Designing an antibody Fv against a glutaredoxin domain

The target is a glutaredoxin domain-containing protein from Desulfovibrionales.

Target sequence: MSKIVKVYALSTCIHCKHCKEYLDERGQVYDCVYVDRLSGDERRDTIDAIKKVNPGLSFPTVLVGETAVIGFDKDALEKALED

Starting Fv, numbered sequentially along each chain: VH: QVQLQQSGPRLVRPSQTLSLTCAISGDSITSPNVDYSWIRQSPSRGLEWLGRTSFYNNVINDYAVSVKSRITVNPDTSRNQFTLQLNSVTPEDTALYYCARLIMVVTEDDIDLRDYWGQGTLVTVSS VL: QSALTQPASVSGSPGQSITISCTGTSSDLGEEDDVNWYQQHPDKAPKVLLYENSKRPSGVSSRFSGSKSGNTASLTISGLQAEDQADYHCSSLTSSFQTVFGGGTKLTVL

Backbone model:
Amino acid sequence: MSKIVKVYALSTCIHCKHCKEYLDERGQVYDCVYVDRLSGDERRDTIDAIKKVNPGLSFPTVLVGETAVIGFDKDALEKALED
Amino acid sequence: QVQLQQSGPRLVRPSQTLSLTCAISGDSITSPNVDYSWIRQSPSRGLEWLGRTSFYNNVINDYAVSVKSRITVNPDTSRNQFTLQLNSVTPEDTALYYCARLIMVVTEDDIDLRDYWGQGTLVTVSS
Amino acid sequence: QSALTQPASVSGSPGQSITISCTGTSSDLGEEDDVNWYQQHPDKAPKVLLYENSKRPSGVSSRFSGSKSGNTASLTISGLQAEDQADYHCSSLTSSFQTVFGGGTKLTVL
């Protein structure tokens, strides 16, 4: 019962670095997408997808299966990972 | 027109606490994707990062190892400012102190880093 | 003293290209650590010149370019101009949430 975990991040984002450290310490496998390193249609499509769950387009935006966790909200992230 | 205005004393006695304030105008301190830092500069050490407060849905602070036991950086959202408190200062803390705001602006068409700096405050720690 | 090593000074003539190096340990300037470059004119605050190793903020001339290989980052200024005379600093955001700076490089345009 492993959930797919994806982190949308900016490479300059300190909260994103803290979020990744938390996930690493927990032993959680995840994919990290650095939006600021994308270009062209891929960046536009990715931003559009993020906006559907986070209209404010703030980082990190974490998907745990179908559940979105906005920002590095440790309590919400822990709860989503445990479900 | 985002601007950062520093205030605070220019002379502090050894063993006292150095307190500086950085007021932000033209934008909210709680804007997303933003880091606020205190950075100092001296001839002997060059630029030295002291700490940051980062805003999003919650606040995360990070401090330089060299000052971690003596430093606090506090945001004050009601006054749209953030502060530096550096305890137990010595003459080695004499420096030009800057506050800085680095924000990543992200839109569908553009990604851009914008930096804003205070005017600098030369603080002397001397008897 | 400084976590990152830069040459203390570099000089060039108008129209030439120059390169400033910034070297650290793998913990201070490793594969995952992003380097910023700052330009600082006398009596002014620093200004971000490059971020994420090579990206230019809006308004920064394409004469400024950057790269990183191994534990060394490089800033290249092409078509050197008199107004490029300034101090240049590199920084790295480490995996331990530290920001570390180089000692700075004074560029003189002759």

All structures and outcomes here are model predictions, untested by experiment.

Design 1. Heavy-chain N58F and I111N replace an asparagine hydrogen-bonded to the target's F72 backbone and an isoleucine against target V35, D36 and R43. Predicted binding is essentially unchanged, so the starting Fv remains the parent sequence. The phenylalanine lies against target F72 and D73, and the new asparagine hydrogen-bonds to R43 and the D36 backbone. These exchanges of packing and hydrogen bonding may balance out.

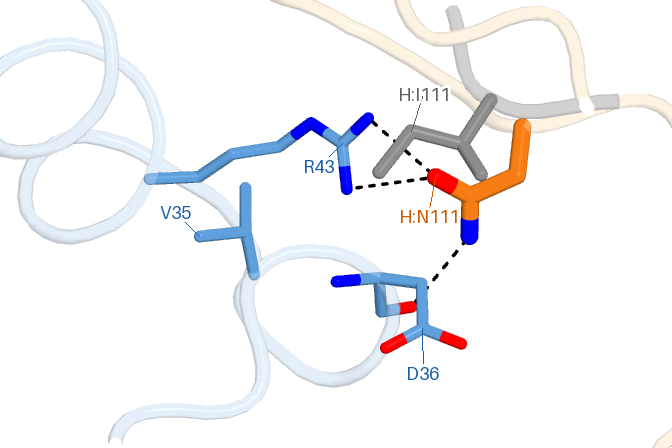
Heavy-chain I111N, with the old side chain gray, the new one orange, and target V35, D36 and R43 blue. In every panel, a dashed line is a polar contact in that particular model; some don't hold up in repeat predictions, and the text doesn't count them.

Design 2. Heavy-chain D35E and light-chain D34T change aspartates that graze the target, the first at T12 and I14, the second at S11. Predicted binding is stronger, and both mutations enter the parent sequence. The glutamate only brushes target I14 and the threonine makes no lasting contact, although light-chain Y51 now meets target T12. The contacts do not clearly explain the gain.

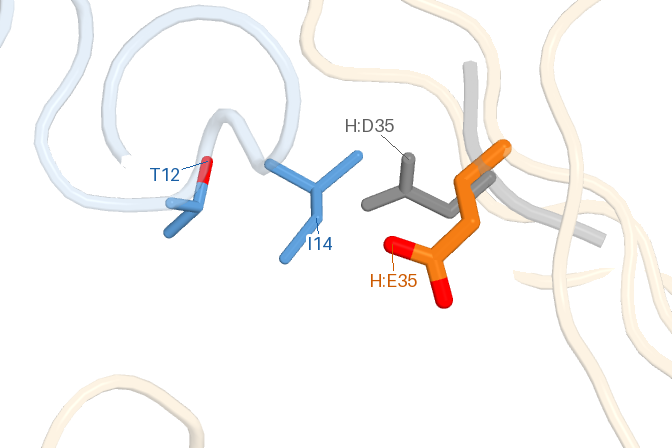
Heavy-chain D35E with target T12 and I14.

Design 3. Light-chain K55I removes a lysine that forms a salt bridge with target D36 but also lies near the positive R37. The mutation is predicted to be tolerated, without gain, and is not kept. Isoleucine makes no stable contact, so an attraction and a repulsion disappear together and perhaps cancel.

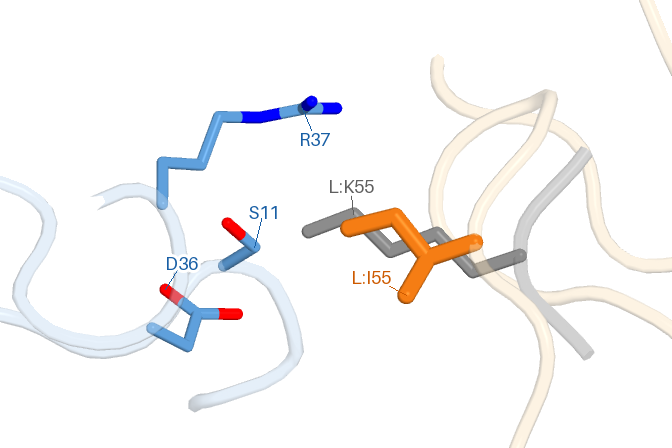
Light-chain K55I with target S11, D36 and R37.

Design 4. Heavy-chain I60H alters a contact with target H15, H18 and F72, and light-chain F97T removes a ring lying across target I14, K17, H18 and E21. Predicted binding is far weaker, and both are discarded. Histidine loses target F72, while threonine loses I14 and E21. Making both residues against this helix more polar is a plausible cause, but their effects cannot be separated.

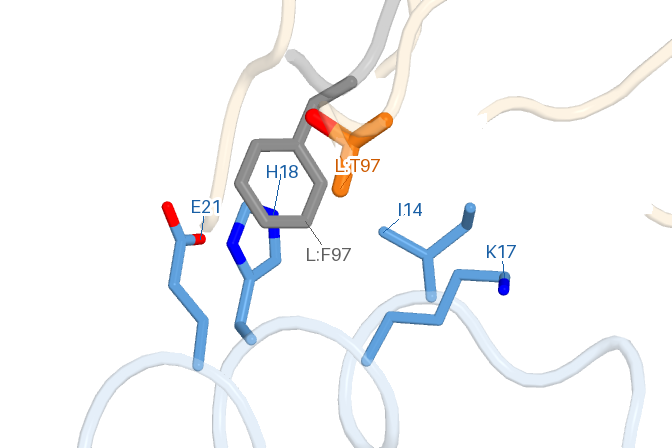
Light-chain F97T with target I14, K17, H18 and E21.

Design 5. Light-chain T94S trims a CDR-L3 residue that just reaches target K17. The model finds little difference, and the parent sequence stands. Serine has no persistent contact, suggesting that the lost methyl group contributes little.

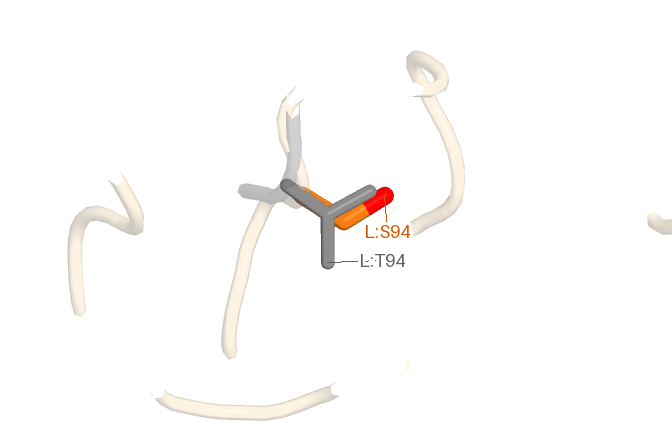
Light-chain T94S, with no target residue near enough to draw.

Design 6. Heavy-chain N33F replaces an asparagine that touches target L10 and hydrogen-bonds to the L57 and F59 backbone, while heavy-chain I60Y enlarges the residue against target H15, H18 and F72. By the model, this design is much less likely to bind, and it is dropped. No reliable placement emerges, so new contacts cannot be read. Phenylalanine cannot make the amide's hydrogen bonds, and either ring might crowd the interface.

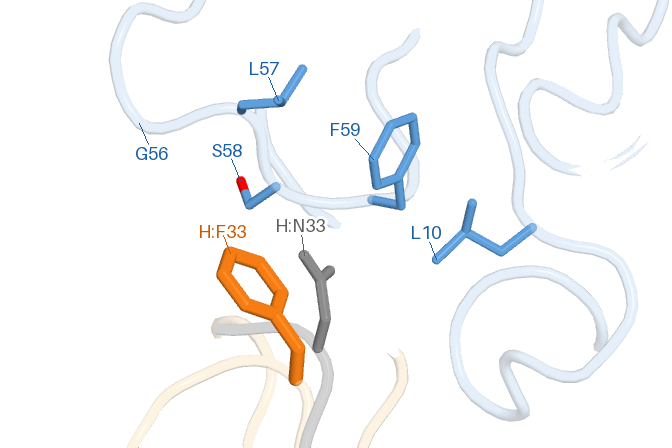
Heavy-chain N33F with target L10, L57, S58 and F59.

Design 7. Light-chain F97N puts an amide in place of the ring spanning target I14, K17, H18 and E21. Predicted binding holds level, and the parent sequence is unchanged. Asparagine keeps the contact with target K17 and hydrogen-bonds to E21, while heavy-chain E35 engages target C13 and I14. These gains may offset the lost packing, so the ring appears dispensable.

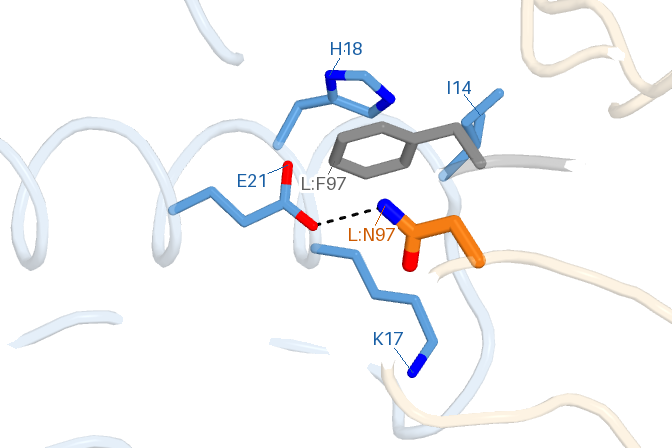
Light-chain F97N with target I14, K17, H18 and E21.

Design 8. Heavy-chain S54H enlarges a serine touching target H15, and light-chain L93K replaces a leucine against target I14 and K17. The pair is predicted to be damaging and is rejected. Histidine meets target I14 and hydrogen-bonds to H15, but lysine only skims T12. Losing the leucine's nonpolar contact is a likely cost, though neither mutation is tested alone.

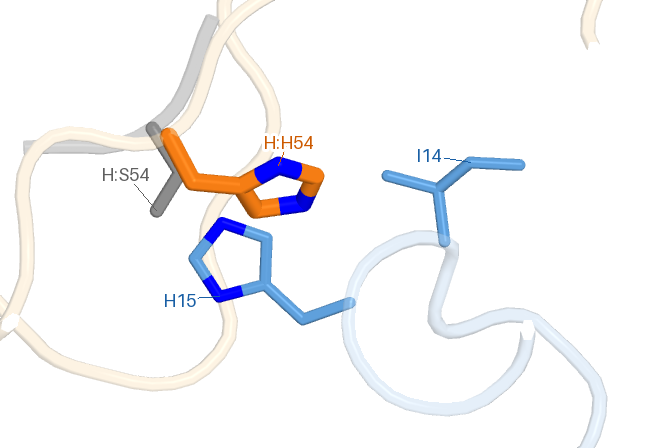
Heavy-chain S54H with target I14 and H15.

Design 9. Heavy-chain I60L reshapes the side chain against target H15, H18 and F72, and heavy-chain D110E lengthens one that grazes target R43. Together they are predicted to be neutral, and neither is kept. Leucine loses target F72 but retains both histidines, and the glutamate stays marginal. An aliphatic residue of similar size seems sufficient at heavy-chain position 60.

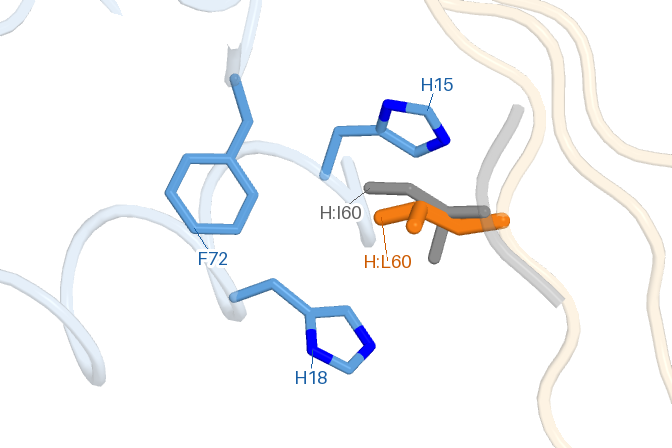
Heavy-chain I60L with target H15, H18 and F72.

Design 10. Heavy-chain S54Q changes the serine beside target H15. Heavy-chain E108A removes a glutamate that touches target R44 and I47 and pairs with K51, close to the negative D48. Predicted binding is about the same, so the parent sequence stays. Glutamine hydrogen-bonds to target H15, while alanine retains R44 and bonds through its backbone to R43. Relief of repulsion may help compensate for the lost salt bridge.

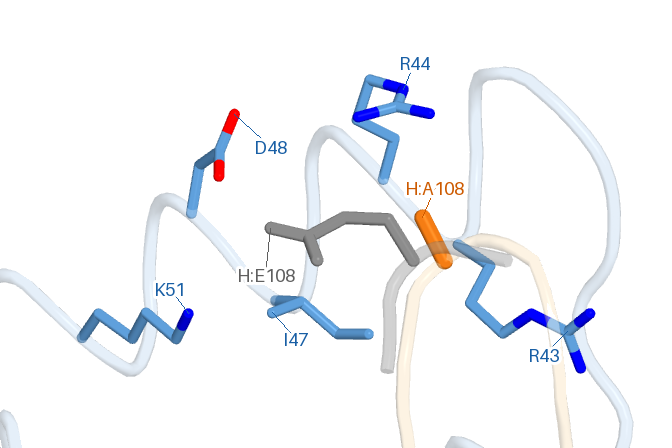
Heavy-chain E108A with target R43, R44, I47, D48 and K51.

Design 11. Heavy-chain D109E extends an aspartate in marginal contact with target R43 and R44. The model registers no real change, and the aspartate stays. Glutamate only grazes target R43, so the extra reach apparently adds nothing useful.

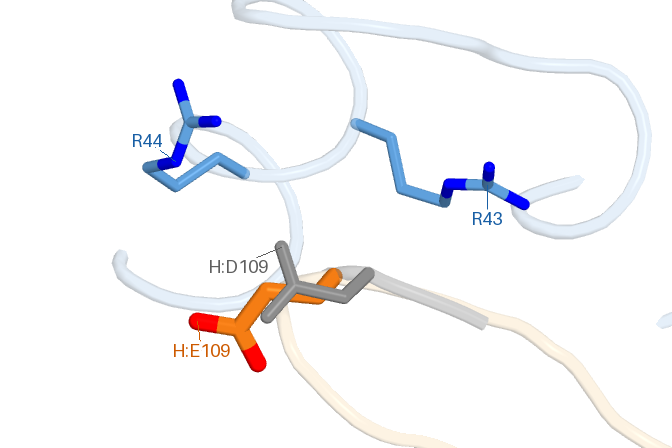
Heavy-chain D109E with target R43 and R44.

Design 12. Heavy-chain Y56F takes the hydroxyl from a tyrosine resting against target S58. This is predicted to be tolerated but no better, and it is not adopted. Phenylalanine makes the same contact, suggesting that the tyrosine's hydroxyl matters little.

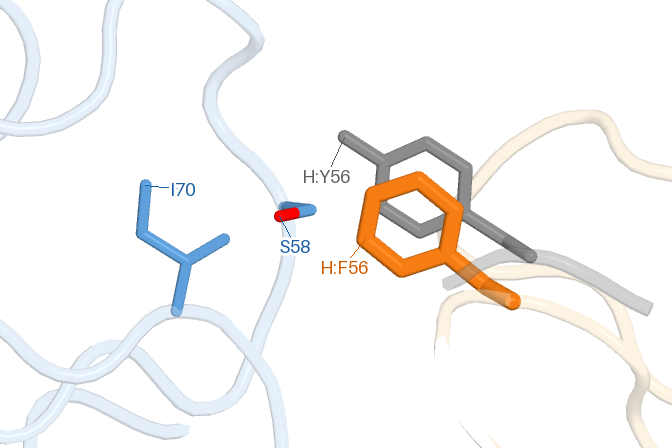
Heavy-chain Y56F with target S58 and I70.

Design 13. Heavy-chain N57V and I111R replace an asparagine hydrogen-bonded to the target's I70 backbone and an isoleucine against target D36 and R43. Predicted binding is weaker, and neither goes forward. Valine touches target D73 instead, arginine finds no stable partner, and heavy-chain N33 loses its bond to target L57. The cost may come from the missing hydrogen bonds, from a long positive side chain near target R43, or from both.

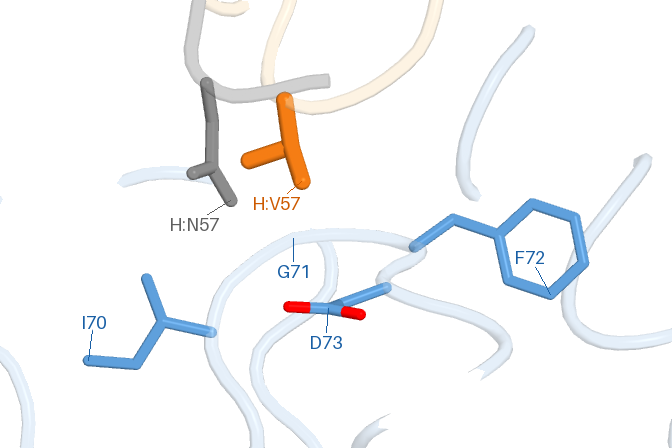
Heavy-chain N57V with target I70, G71, F72 and D73.

Design 14. Heavy-chain M104L changes a methionine touching target L10 and T12, and light-chain Y51H changes a framework tyrosine also touching T12. The model rates this design less likely to bind, so it is set aside. Leucine reaches only target L10, histidine makes no lasting contact, and light-chain K55 loses its salt bridge to target D36. Reduced packing around target T12 may contribute.

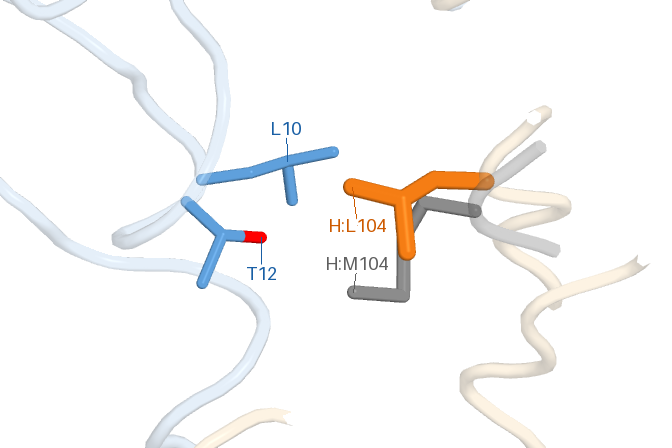
Heavy-chain M104L with target L10 and T12.

Design 15. Heavy-chain E35Q neutralizes the glutamate that brushes target I14, and heavy-chain M104L again replaces the methionine against target L10 and T12. Predicted binding weakens, and the parent sequence is retained. Glutamine only grazes target T12, which both the leucine and light-chain Y51 fail to reach. Its presence in both this design and the previous one casts suspicion on M104L without isolating it.

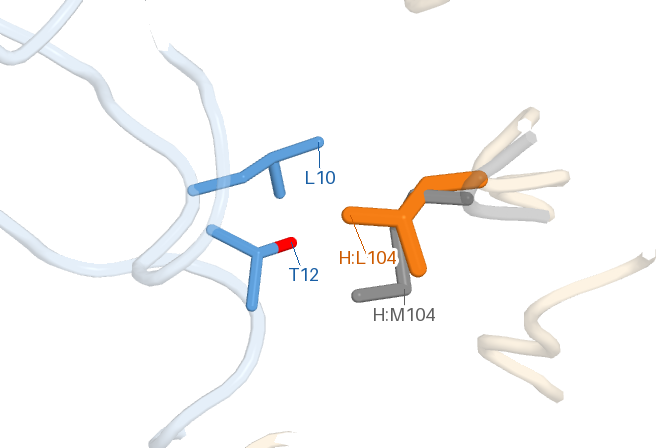
Heavy-chain M104L beside target L10 and T12.

Design 16. Heavy-chain Y56S swaps the ring against target S58 for a small polar side chain. The mutation is predicted to be advantageous and joins the parent sequence. Serine touches target H15 and hydrogen-bonds to the F59 backbone, while heavy-chain N58 gains bonds to target H15 and the F72 backbone. Since phenylalanine makes no difference here, removing the ring probably lets CDR-H2 settle where its polar groups find partners.

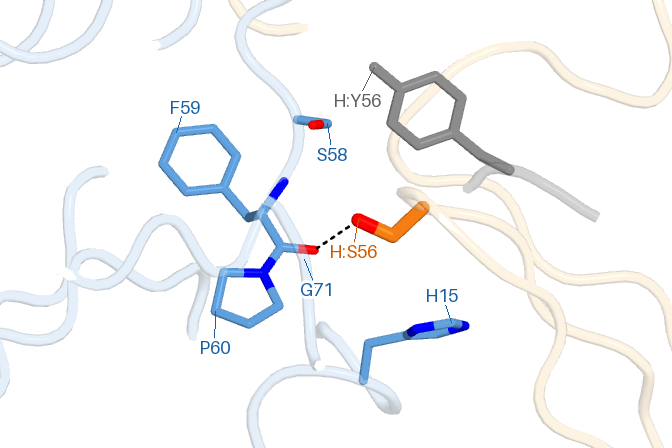
Heavy-chain Y56S with target H15, S58, F59, P60 and G71.

Design 17. Heavy-chain V34S alters a CDR-H1 valine with no consistent target contact. Predicted binding scarcely moves, and the valine stays. Serine does not engage the target either, which probably explains the indifference.

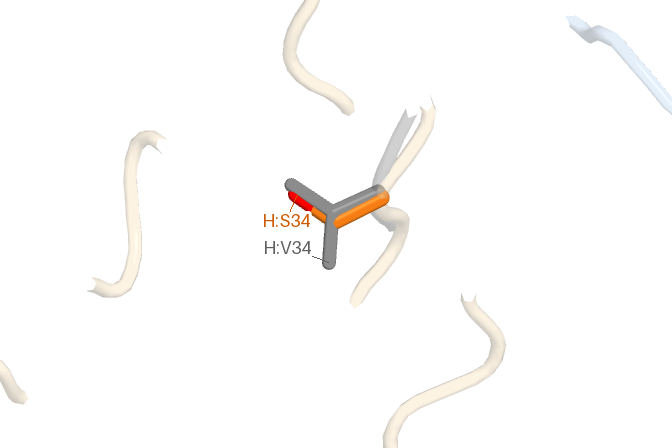
Heavy-chain V34S, with no target residue near enough to draw.

Design 18. Heavy-chain E35M replaces the glutamate grazing target I14, and heavy-chain E108T replaces the one that touches target I47 and pairs with K51 near D48. By the model, the result is more likely to bind, and both mutations are kept. Methionine rests against target I14, while threonine touches R44 and hydrogen-bonds to K51. A nonpolar partner for target I14 and less repulsion from D48 are both plausible reasons, and neither mutation can take sole credit.

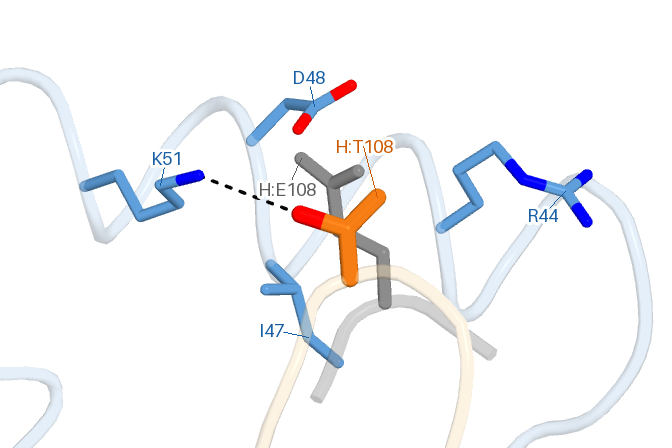
Heavy-chain E108T with target R44, I47, D48 and K51.

Design 18 is the best overall, with a confidently modelled interface and far stronger predicted binding than the starting Fv. It carries heavy-chain D35M (by way of glutamate), Y56S and E108T, plus light-chain D34T.

Final sequence: VH: QVQLQQSGPRLVRPSQTLSLTCAISGDSITSPNVMYSWIRQSPSRGLEWLGRTSFSNNVINDYAVSVKSRITVNPDTSRNQFTLQLNSVTPEDTALYYCARLIMVVTTDDIDLRDYWGQGTLVTVSS VL: QSALTQPASVSGSPGQSITISCTGTSSDLGEEDTVNWYQQHPDKAPKVLLYENSKRPSGVSSRFSGSKSGNTASLTISGLQAEDQADYHCSSLTSSFQTVFGGGTKLTVL

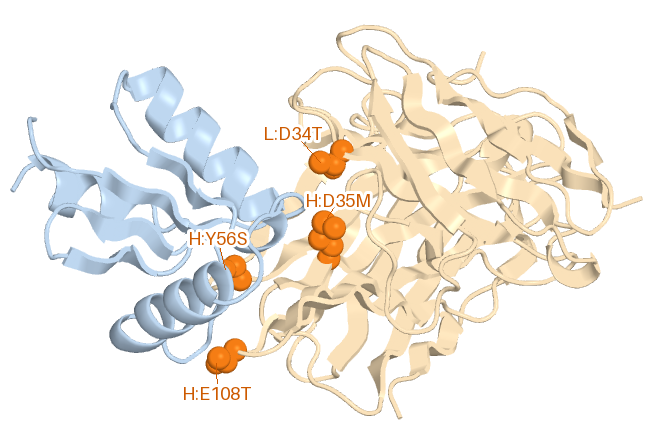
The final complex, with the target pale blue, the binder pale orange, and side chains that differ from the start as orange spheres.

The predictions favor small polar side chains facing the target's backbone at L57, F59 and F72. Heavy-chain N33, S56 and N58 supply these hydrogen bonds, and serine in place of a ring at position 56 is the only gain traced to a single mutation.

Along the target helix from I14 to E21, they favor aliphatic residues at heavy-chain positions 35 and 60 and light-chain position 93, although this evidence comes from paired mutations. Light-chain position 97 accepts phenylalanine or asparagine. In CDR-H3, the favored arrangement has heavy-chain M104 and V106 covering target L10, heavy-chain I111 against target V35, D36 and R43, and an uncharged hydrogen-bonding residue at heavy-chain position 108, near target D48 and K51.

The predictions weigh most heavily against aromatic rings at heavy-chain positions 33 and 60 together, and against heavy-chain I60H with light-chain F97T. They also disfavor heavy-chain S54H with light-chain L93K, heavy-chain N57V with I111R, and both combinations containing heavy-chain M104L. Conservative changes at the fringe of the interface offer little predicted benefit.